The target was a Ni/Fe hydrogenase from Aquabacterium.

Target sequence: MSLWDQPPDRAPLLVIAIGNPARGDDGIGPALADRLQAWLASQPSTLSDQIEVLTTMQLSAEDVLDLTDRTHVLVIDAQATPSPHPAWTAVTAAPEGPAWTSHHLTPAHLLSLHARLLQAPPPPCTVLSVPGSDFTLGAPLSEAARLQVDLAWRALQAWLAPQLAHPANTALSP

Starting minibinder: SSDDDEKIIKLLEILINFLFEVLPDLIRMIQQGADEDEIQEFISRAIDTIIALIERHERHNEEREEEEEERR

Predicted structure:
């Protein structure tokens, strides 16, 4: 089926925000997903139909089925390692087989599992890592994390802008 | 129809490939002397994953059908 004549079956960009909002700065991913979804709701359908947003506390084996028919996958995750700002990383499938029983699949292992279960190459994948500092159960986002979410949101908008202005609708890390 | 058959065949291929992930690990557990509780937990997780794969596959097909109806 030609893409020139019909809209795509799925949004070409999938955003997966990982995090547990009940564990302090692990709520960074969900917070960014909320901002992105609110922003998409204010956009025309020609733009909002290009991006699908999913939130999960952890990656699981069945999540491979959300990766099909995507031009690009962006994963948003909190990072416990100190950093002055959010970071972008291109991810490839892990060279060794994934531990499908893991409750905490990495993006690289998810891509590898996709290749094995779907017998097809996974989509290109990028991780936006956002620094958190306080992951205490029951805590809200720390003040430092709220500032990092603001930085990440601006970076995400800047990352999205060129994809949304181009007819090819291709998302690449700067 | 051939579209429905294709969806079923694709699901079966995914489940077969998943069993190829599961069965070597299960055999290894048995060979290494895992107790009944350990084996039962492993099988329970495999069944949960199979169910999750089936449900996610069905949700994807339902979303495609809804989008096609809206375009009509």
């Amino acid at each position: 089926m030609s893409l020139w004549d019909q809209p795509p079956d799925r949004a070409p960009l999938l955003v997966i925000a990982i995090g547990n909002p009940a564990r302090g700065d692990d709520g960074i991913g969900p917070a960014l997903a909320d901002r992105l979804q609110a922003w998409l709701a204010s956009q025309p359908s020609t733009l909002s139909d290009q991006i699908e947003v999913l939130t999960t506390m952890q990656l699981s084996a069945e999540d491979v089925l959300d990766l099909t028919d995507r031009t690009h996958v962006l994963v948003i995750d909190a990072q416990a390692t100190p950093s002055p700002h959010p970071a972008w990383t291109a991810v490839t499938a892990a060279p060794e087989g994934p531990a499908w029983t893991s409750h905490h699949l990495t993006p690289a292992h998810l891509l590898s599992l996709h290749a094995r279960l779907l017998q097809a190459p996974p989509p290109p994948c990028t991780v936006l890592s956002v620094p958190g500092s306080d992951f205490t159960l029951g805590a809200p986002l720390s003040e430092a994390a709220r500032l990092q979410v603001d930085l990440a949101w601006r970076a995400l908008q800047a990352w999205l802008a060129p994809q949304l202005a181009h007819p090819a609708n291709t998302a690449l890390s700067p | 129809s051939s579209d429905d058959d294709e969806k079923i065949i694709k699901l079966l291929e995914i489940l077969i490939n998943f069993l190829f992930e599961v069965l070597p690990d299960l055999i290894r557990m048995i060979q290494q002397g895992a107790d009944e509780d350990e084996i039962q937990e492993f099988i329970s997780r495999a069944i949960d994953t199979i169910i999750a794969l089936i449900e996610r596959h069905e949700r994807h097909n339902e979303e495609r059908e809804e989008e096609e109806e809206e375009r009509r």

All structures here were computed, and each effect on binding is a prediction from the modelled interface rather than a measurement.

Following E21L/R45K/R56K in round 1, the complex showed improved predicted binding, and this variant became the baseline. On the binder's first helix, E21 had formed a salt bridge with target R116; leucine gave that up but lay against target P98, W100 and R116, a largely nonpolar surface that plausibly suited it. On the second helix, K56 preserved the salt bridges to target D63 and D66 and added contact with E62, while K45 lost the arginine's hydrogen bonds to target T101 and H103.

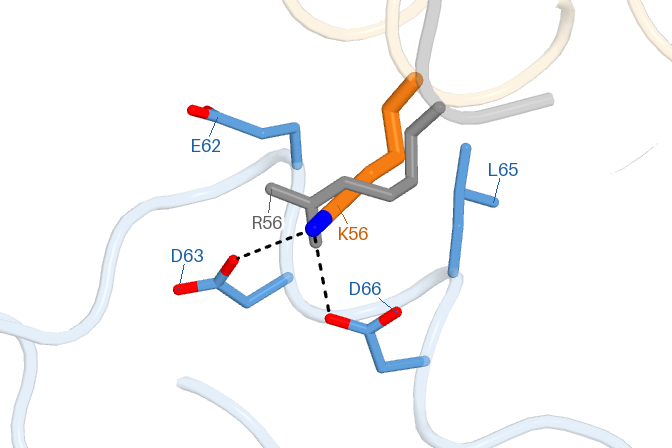
R56K beside target E62, D63, L65 and D66, with the old side chain gray, the new one orange and target residues blue. Here and below, any dashes link polar atoms that lie close in one sampled model; the discussion ignores those that don't recur across predictions.

Under F18Q/K56M/E67R/R71Q in round 2, predicted affinity fell sharply, and the binder could not be placed reliably. Binder F18 had rested on target W100 and L117. Making it polar while removing the charge at 56 probably weakened both a hydrophobic and an electrostatic anchor.

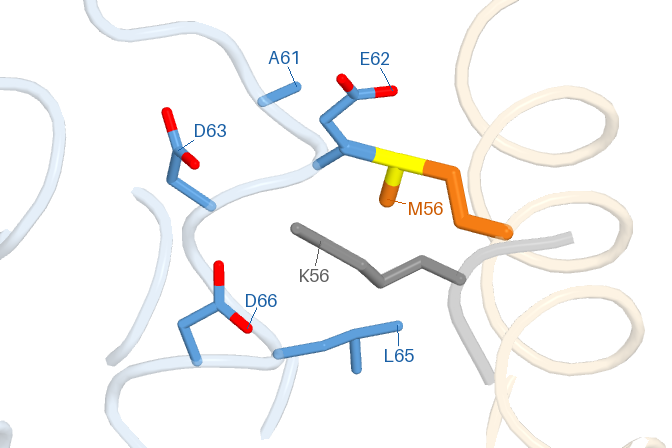
K56M with target A61, E62, D63, L65 and D66.

In round 3, predicted binding by N17Y/L21V/D25L/H60I trailed the baseline badly, with no dependable pose. Binder N17 had hydrogen-bonded to the backbone of target L117, and binder H60 to target R10 and D66. Isoleucine cannot make such bonds, tyrosine would hold its polar group much farther out, and the shorter valine might not span the surface L21 had covered.

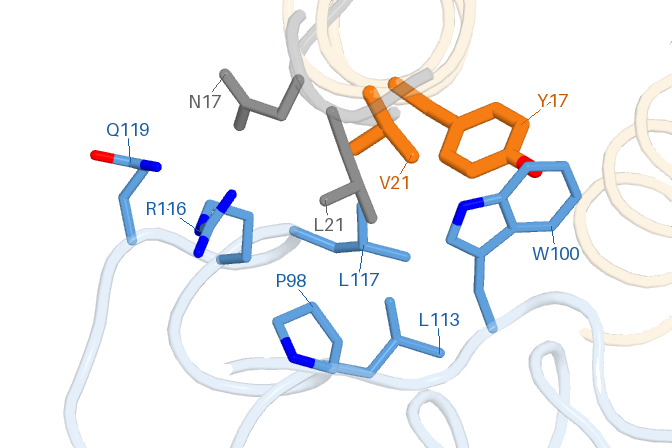
L21V and N17Y laid onto the earlier pose, near target P98, W100, R116 and L117.

Round 4 brought E6R/L53E/K56E, and predicted binding was severely impaired, leaving the pose uncertain. Binder L53 had packed against target E62, L65 and L117, with K56 alongside at the target's acidic E62, D63 and D66. Glutamates at both positions would likely be repelled there.

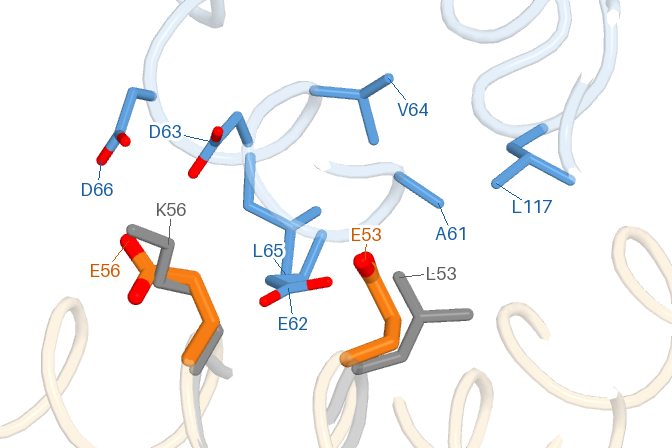
L53E and K56E laid onto the earlier pose, near target E62, D63, L65 and D66.

With N17F/F42K/K56R/R71E in round 5, computed affinity dropped steeply. The binder docked differently: F17 lay on target P98, L113, R116 and L117, K42 paired with target E62, and R56 met target T68 instead of the acidic patch. Arginine had served at 56 in the starting design, so losing N17's hydrogen bond or F42's contact with target W100 seemed the likelier cause.

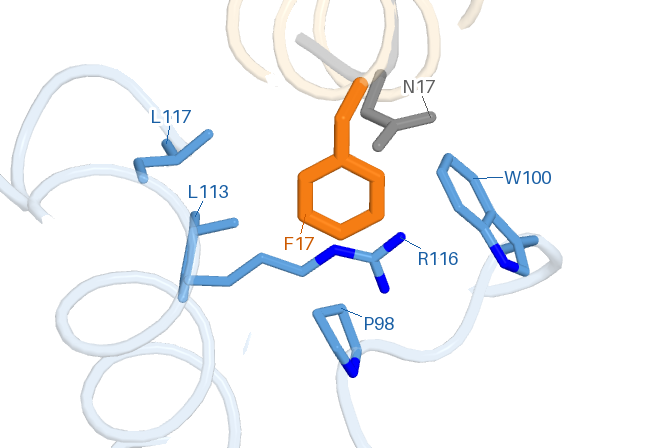
N17F near target P98, L113, R116 and L117, with the old binder laid onto the new pose.

The round 6 variant, E6I/N17L/D25E/L53M, was predicted to bind far less well than the baseline. Binder L17 touched target W4 and L117 but could not supply asparagine's backbone hydrogen bond, a possible reason for the decline, and binder L21 lost target P98. Methionine at 53 kept target E62 and L65, exchanging L117 for A61.

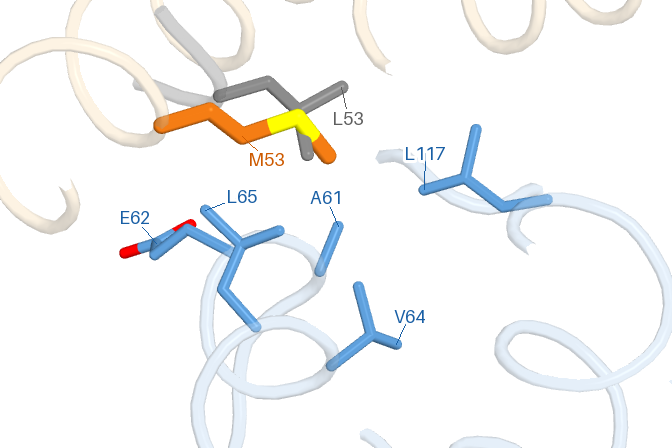
L53M among target A61, E62, L65 and L117.

Following I14V/A52K/K56L in round 7, modelled binding was much weaker. The smaller V14 only grazed target L118, on which isoleucine had packed. Binder L56 still touched target E62 and L65 but lost the salt bridges to D63 and D66. A new bridge from binder K52 to target E62, and a hydrogen bond from binder D25 to target W100, apparently did not compensate.

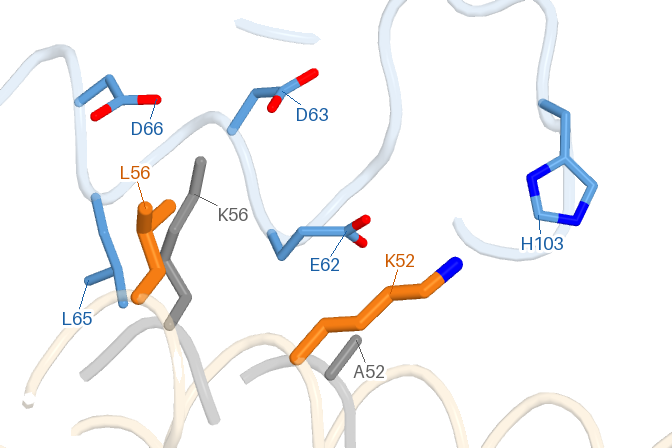
K56L and A52K beside target E62, D63, L65 and D66.

Under S2K/F42H/T49V/I51K in round 8, predicted affinity hardly moved, and the baseline was retained. Histidine at 42 kept a ring against target W100, though it lost T101, while V49 packed on target A61 and W100, which threonine had only brushed. These small changes may have offset each other. Binder positions 2 and 51 made no lasting contact.

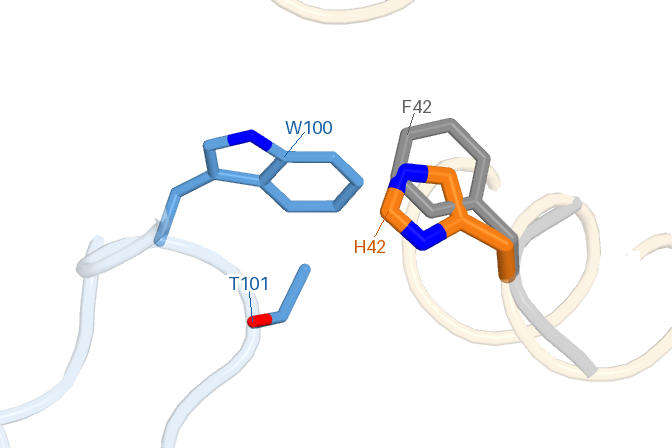
F42H next to target W100 and T101.

Predicted binding by F18N/L21M/V22E/E68H, in round 9, fell far short of the baseline, and no reliable complex emerged. Binder F18, L21 and V22 had all gathered around target W100. An amide and a carboxylate would make poor neighbours for its broad indole ring, which could explain the loss.

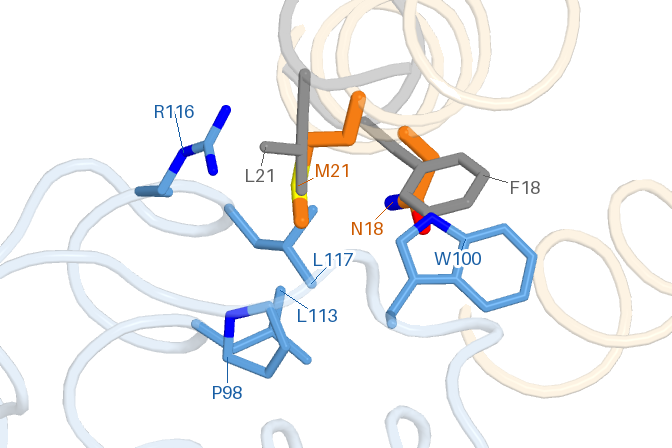
L21M and F18N near target P98, W100, R116 and L117.

After Q32E/E55P/H60L/R64H in round 10, the complex showed greatly impaired predicted binding. The pose shifted, and L60 made none of histidine's hydrogen bonds to target R10 and D66. Binder K56 also lost target D63 and L65, and binder L53 lost target E62. Although position 55 did not touch the target, proline there may have distorted the helix carrying these residues.

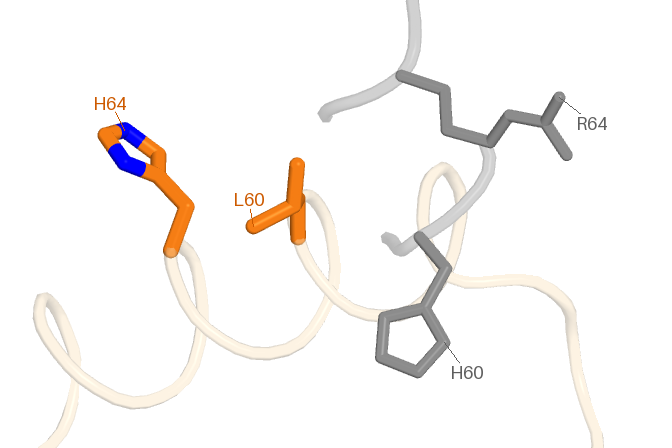
H60L and R64H, with the old binder laid onto the new pose and no target residue close enough to draw.

With L21K/F42Q/A46F/R71D in round 11, expected affinity went down substantially. Binder K21 lost target P98 and W100 and touched only the like-charged R116, while Q42 kept target T101 but left W100. Binder F46 packed on that tryptophan, as alanine had, but the extra bulk apparently could not replace the lost nonpolar cover.

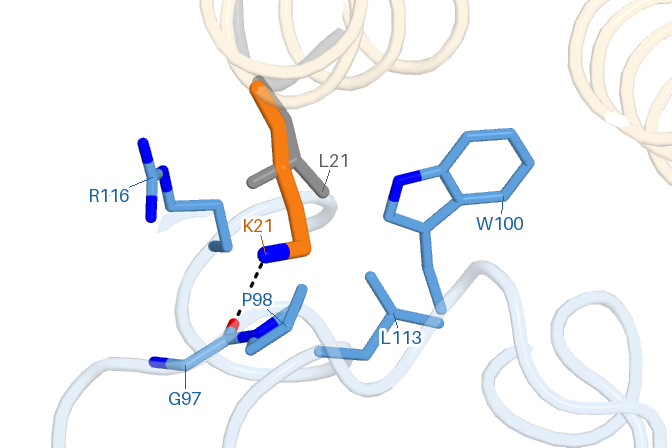
L21K near target P98, W100, L113 and R116.

In round 12, E6D/T49A/A52E lagged well behind the baseline in predicted binding. Binder A52 had sat against target E62, so glutamate there brought like charges together, the most evident liability. Alanine at 49 also gave up threonine's faint contact with target A61 and W100.

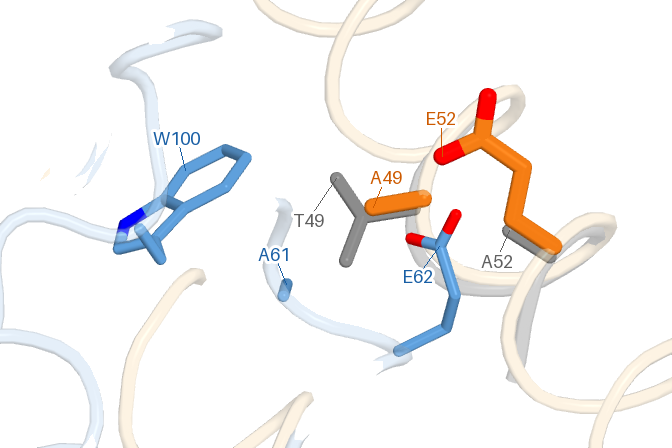
A52E and T49A with target A61, E62 and W100.

Following N17Y/K45L/A52T in round 13, predicted binding deteriorated markedly, and the binder found no convincing placement. Tyrosine again replaced the asparagine that had bonded to the target's L117 backbone. Binder K45 had been only lightly engaged, while a branched threonine at 52 might have crowded target E62.

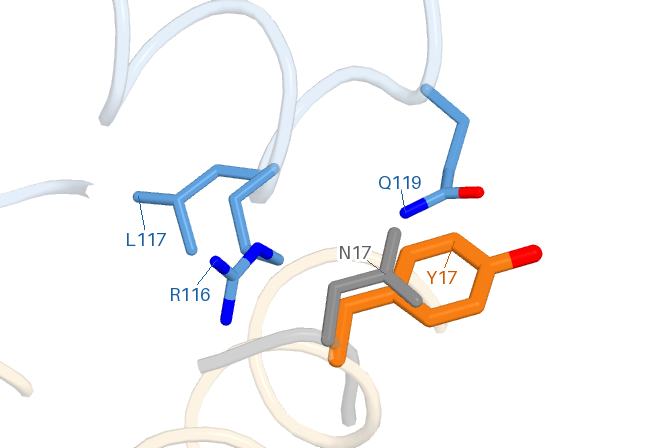
N17Y laid onto the earlier pose, near target R116, L117 and Q119.

Under K10R/E13G/L53M/N61M in round 14, predicted affinity moved upward, making this the new baseline. Binder K10 had no stable partner, whereas arginine, with its longer reach and broad charged group, hydrogen-bonded to target T68, formed a salt bridge with D69 and packed on L118. That seemed the likeliest contribution, although it was not isolated. Binder M53 made the same exchange of target L117 for A61 as in round 6, G13 just skimmed target L117, and M61 stayed out of the interface.

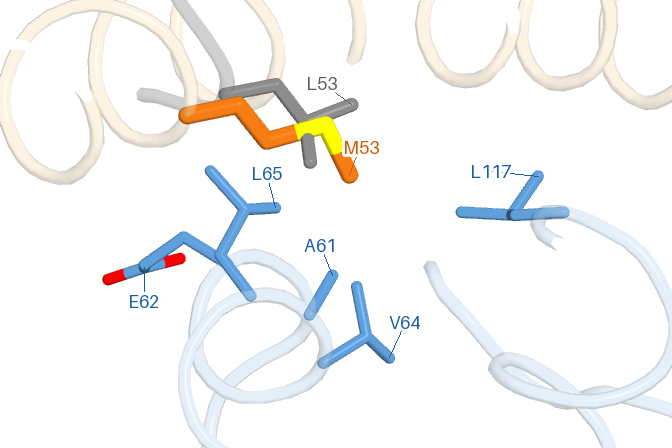
L53M beside target A61, E62, V64, L65 and L117.

Modelled binding by D3H/F18W/K45Y/K56N in round 15 was far below that baseline, with no trustworthy pose. Asparagine at 56 lacked the charge and length with which lysine had engaged target D63 and D66. Larger rings at 18 and 45 may also have crowded target W100. Any relief from removing binder D3 near the like-charged target D9 was evidently insufficient.

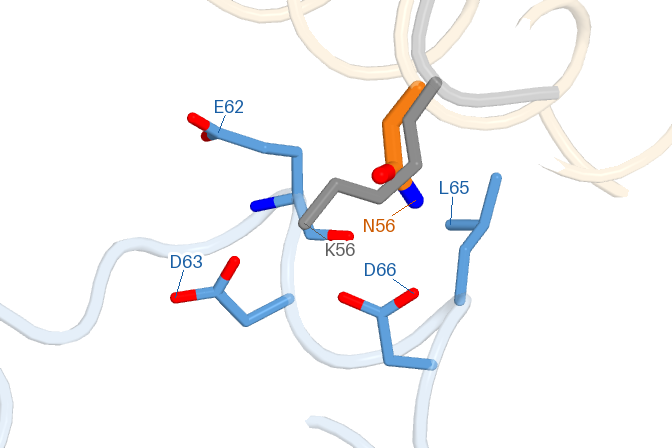
K56N laid onto the earlier pose, near target E62, D63, L65 and D66.

Following K7L/L11F/E67R/E68Q in round 16, the complex showed improved predicted binding, and these mutations were kept. Binder F11 packed on target L65, which leucine had scarcely reached. Binder R67, replacing an unengaged glutamate, lay against target D9, A11 and D49 and hydrogen-bonded to the D49 backbone. Position 7 lost its salt bridge to target D9, but binder R64 gained one, and Q68 lightly touched the same aspartate. Binder L21 traded target P98 for L117, which binder F18 left. Making this end of the second helix more positive plausibly suited its acidic surroundings.

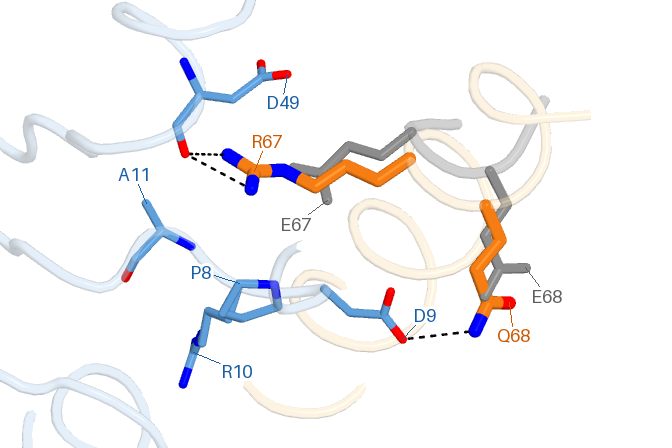
E67R and E68Q near target D9, R10, A11 and D49, with the old binder laid onto the new pose.

The best design overall carried the mutations of rounds 1, 14 and 16. Its interface was modelled with confidence, and it was predicted to bind far better than the starting design.

Final sequence: SSDDDELIIRFLGILINFLFLVLPDLIRMIQQGADEDEIQEFISKAIDTIIAMIEKHERHMEEREERQEERR

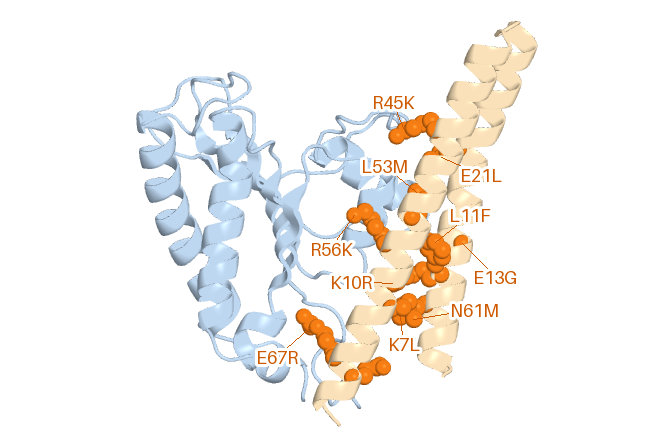
The final complex, with the target pale blue, the binder pale orange and side chains that differ from the start as orange spheres.

Because mutations always came in groups, the preferences of individual positions remained inferences. The predictions favored nonpolar cover for target W100, supplied by binder F18, L21, V22, F42 and A46, with histidine apparently tolerated at 42. They also favored hydrophobic side chains at binder 11, 14 and 53 around target L65, with I14 extending to L117 and L118.

Around that core, the predictions favored asparagine at binder 17 for the target's L117 backbone, histidine at 60 beside target R10, and a small alanine at 52 against target E62. Positive side chains suited the target's acidic sites: lysine or the original arginine at binder 56 for D63 and D66, arginine at 10 for D69, and arginines at 64, 67 and 71 around D9. The changes to avoid, on these predictions, were acids at binder 52, 53 or 56, a neutral residue at 56, strongly polar replacements around target W100, hydrophobic replacements for binder N17 or H60, and proline within the second helix.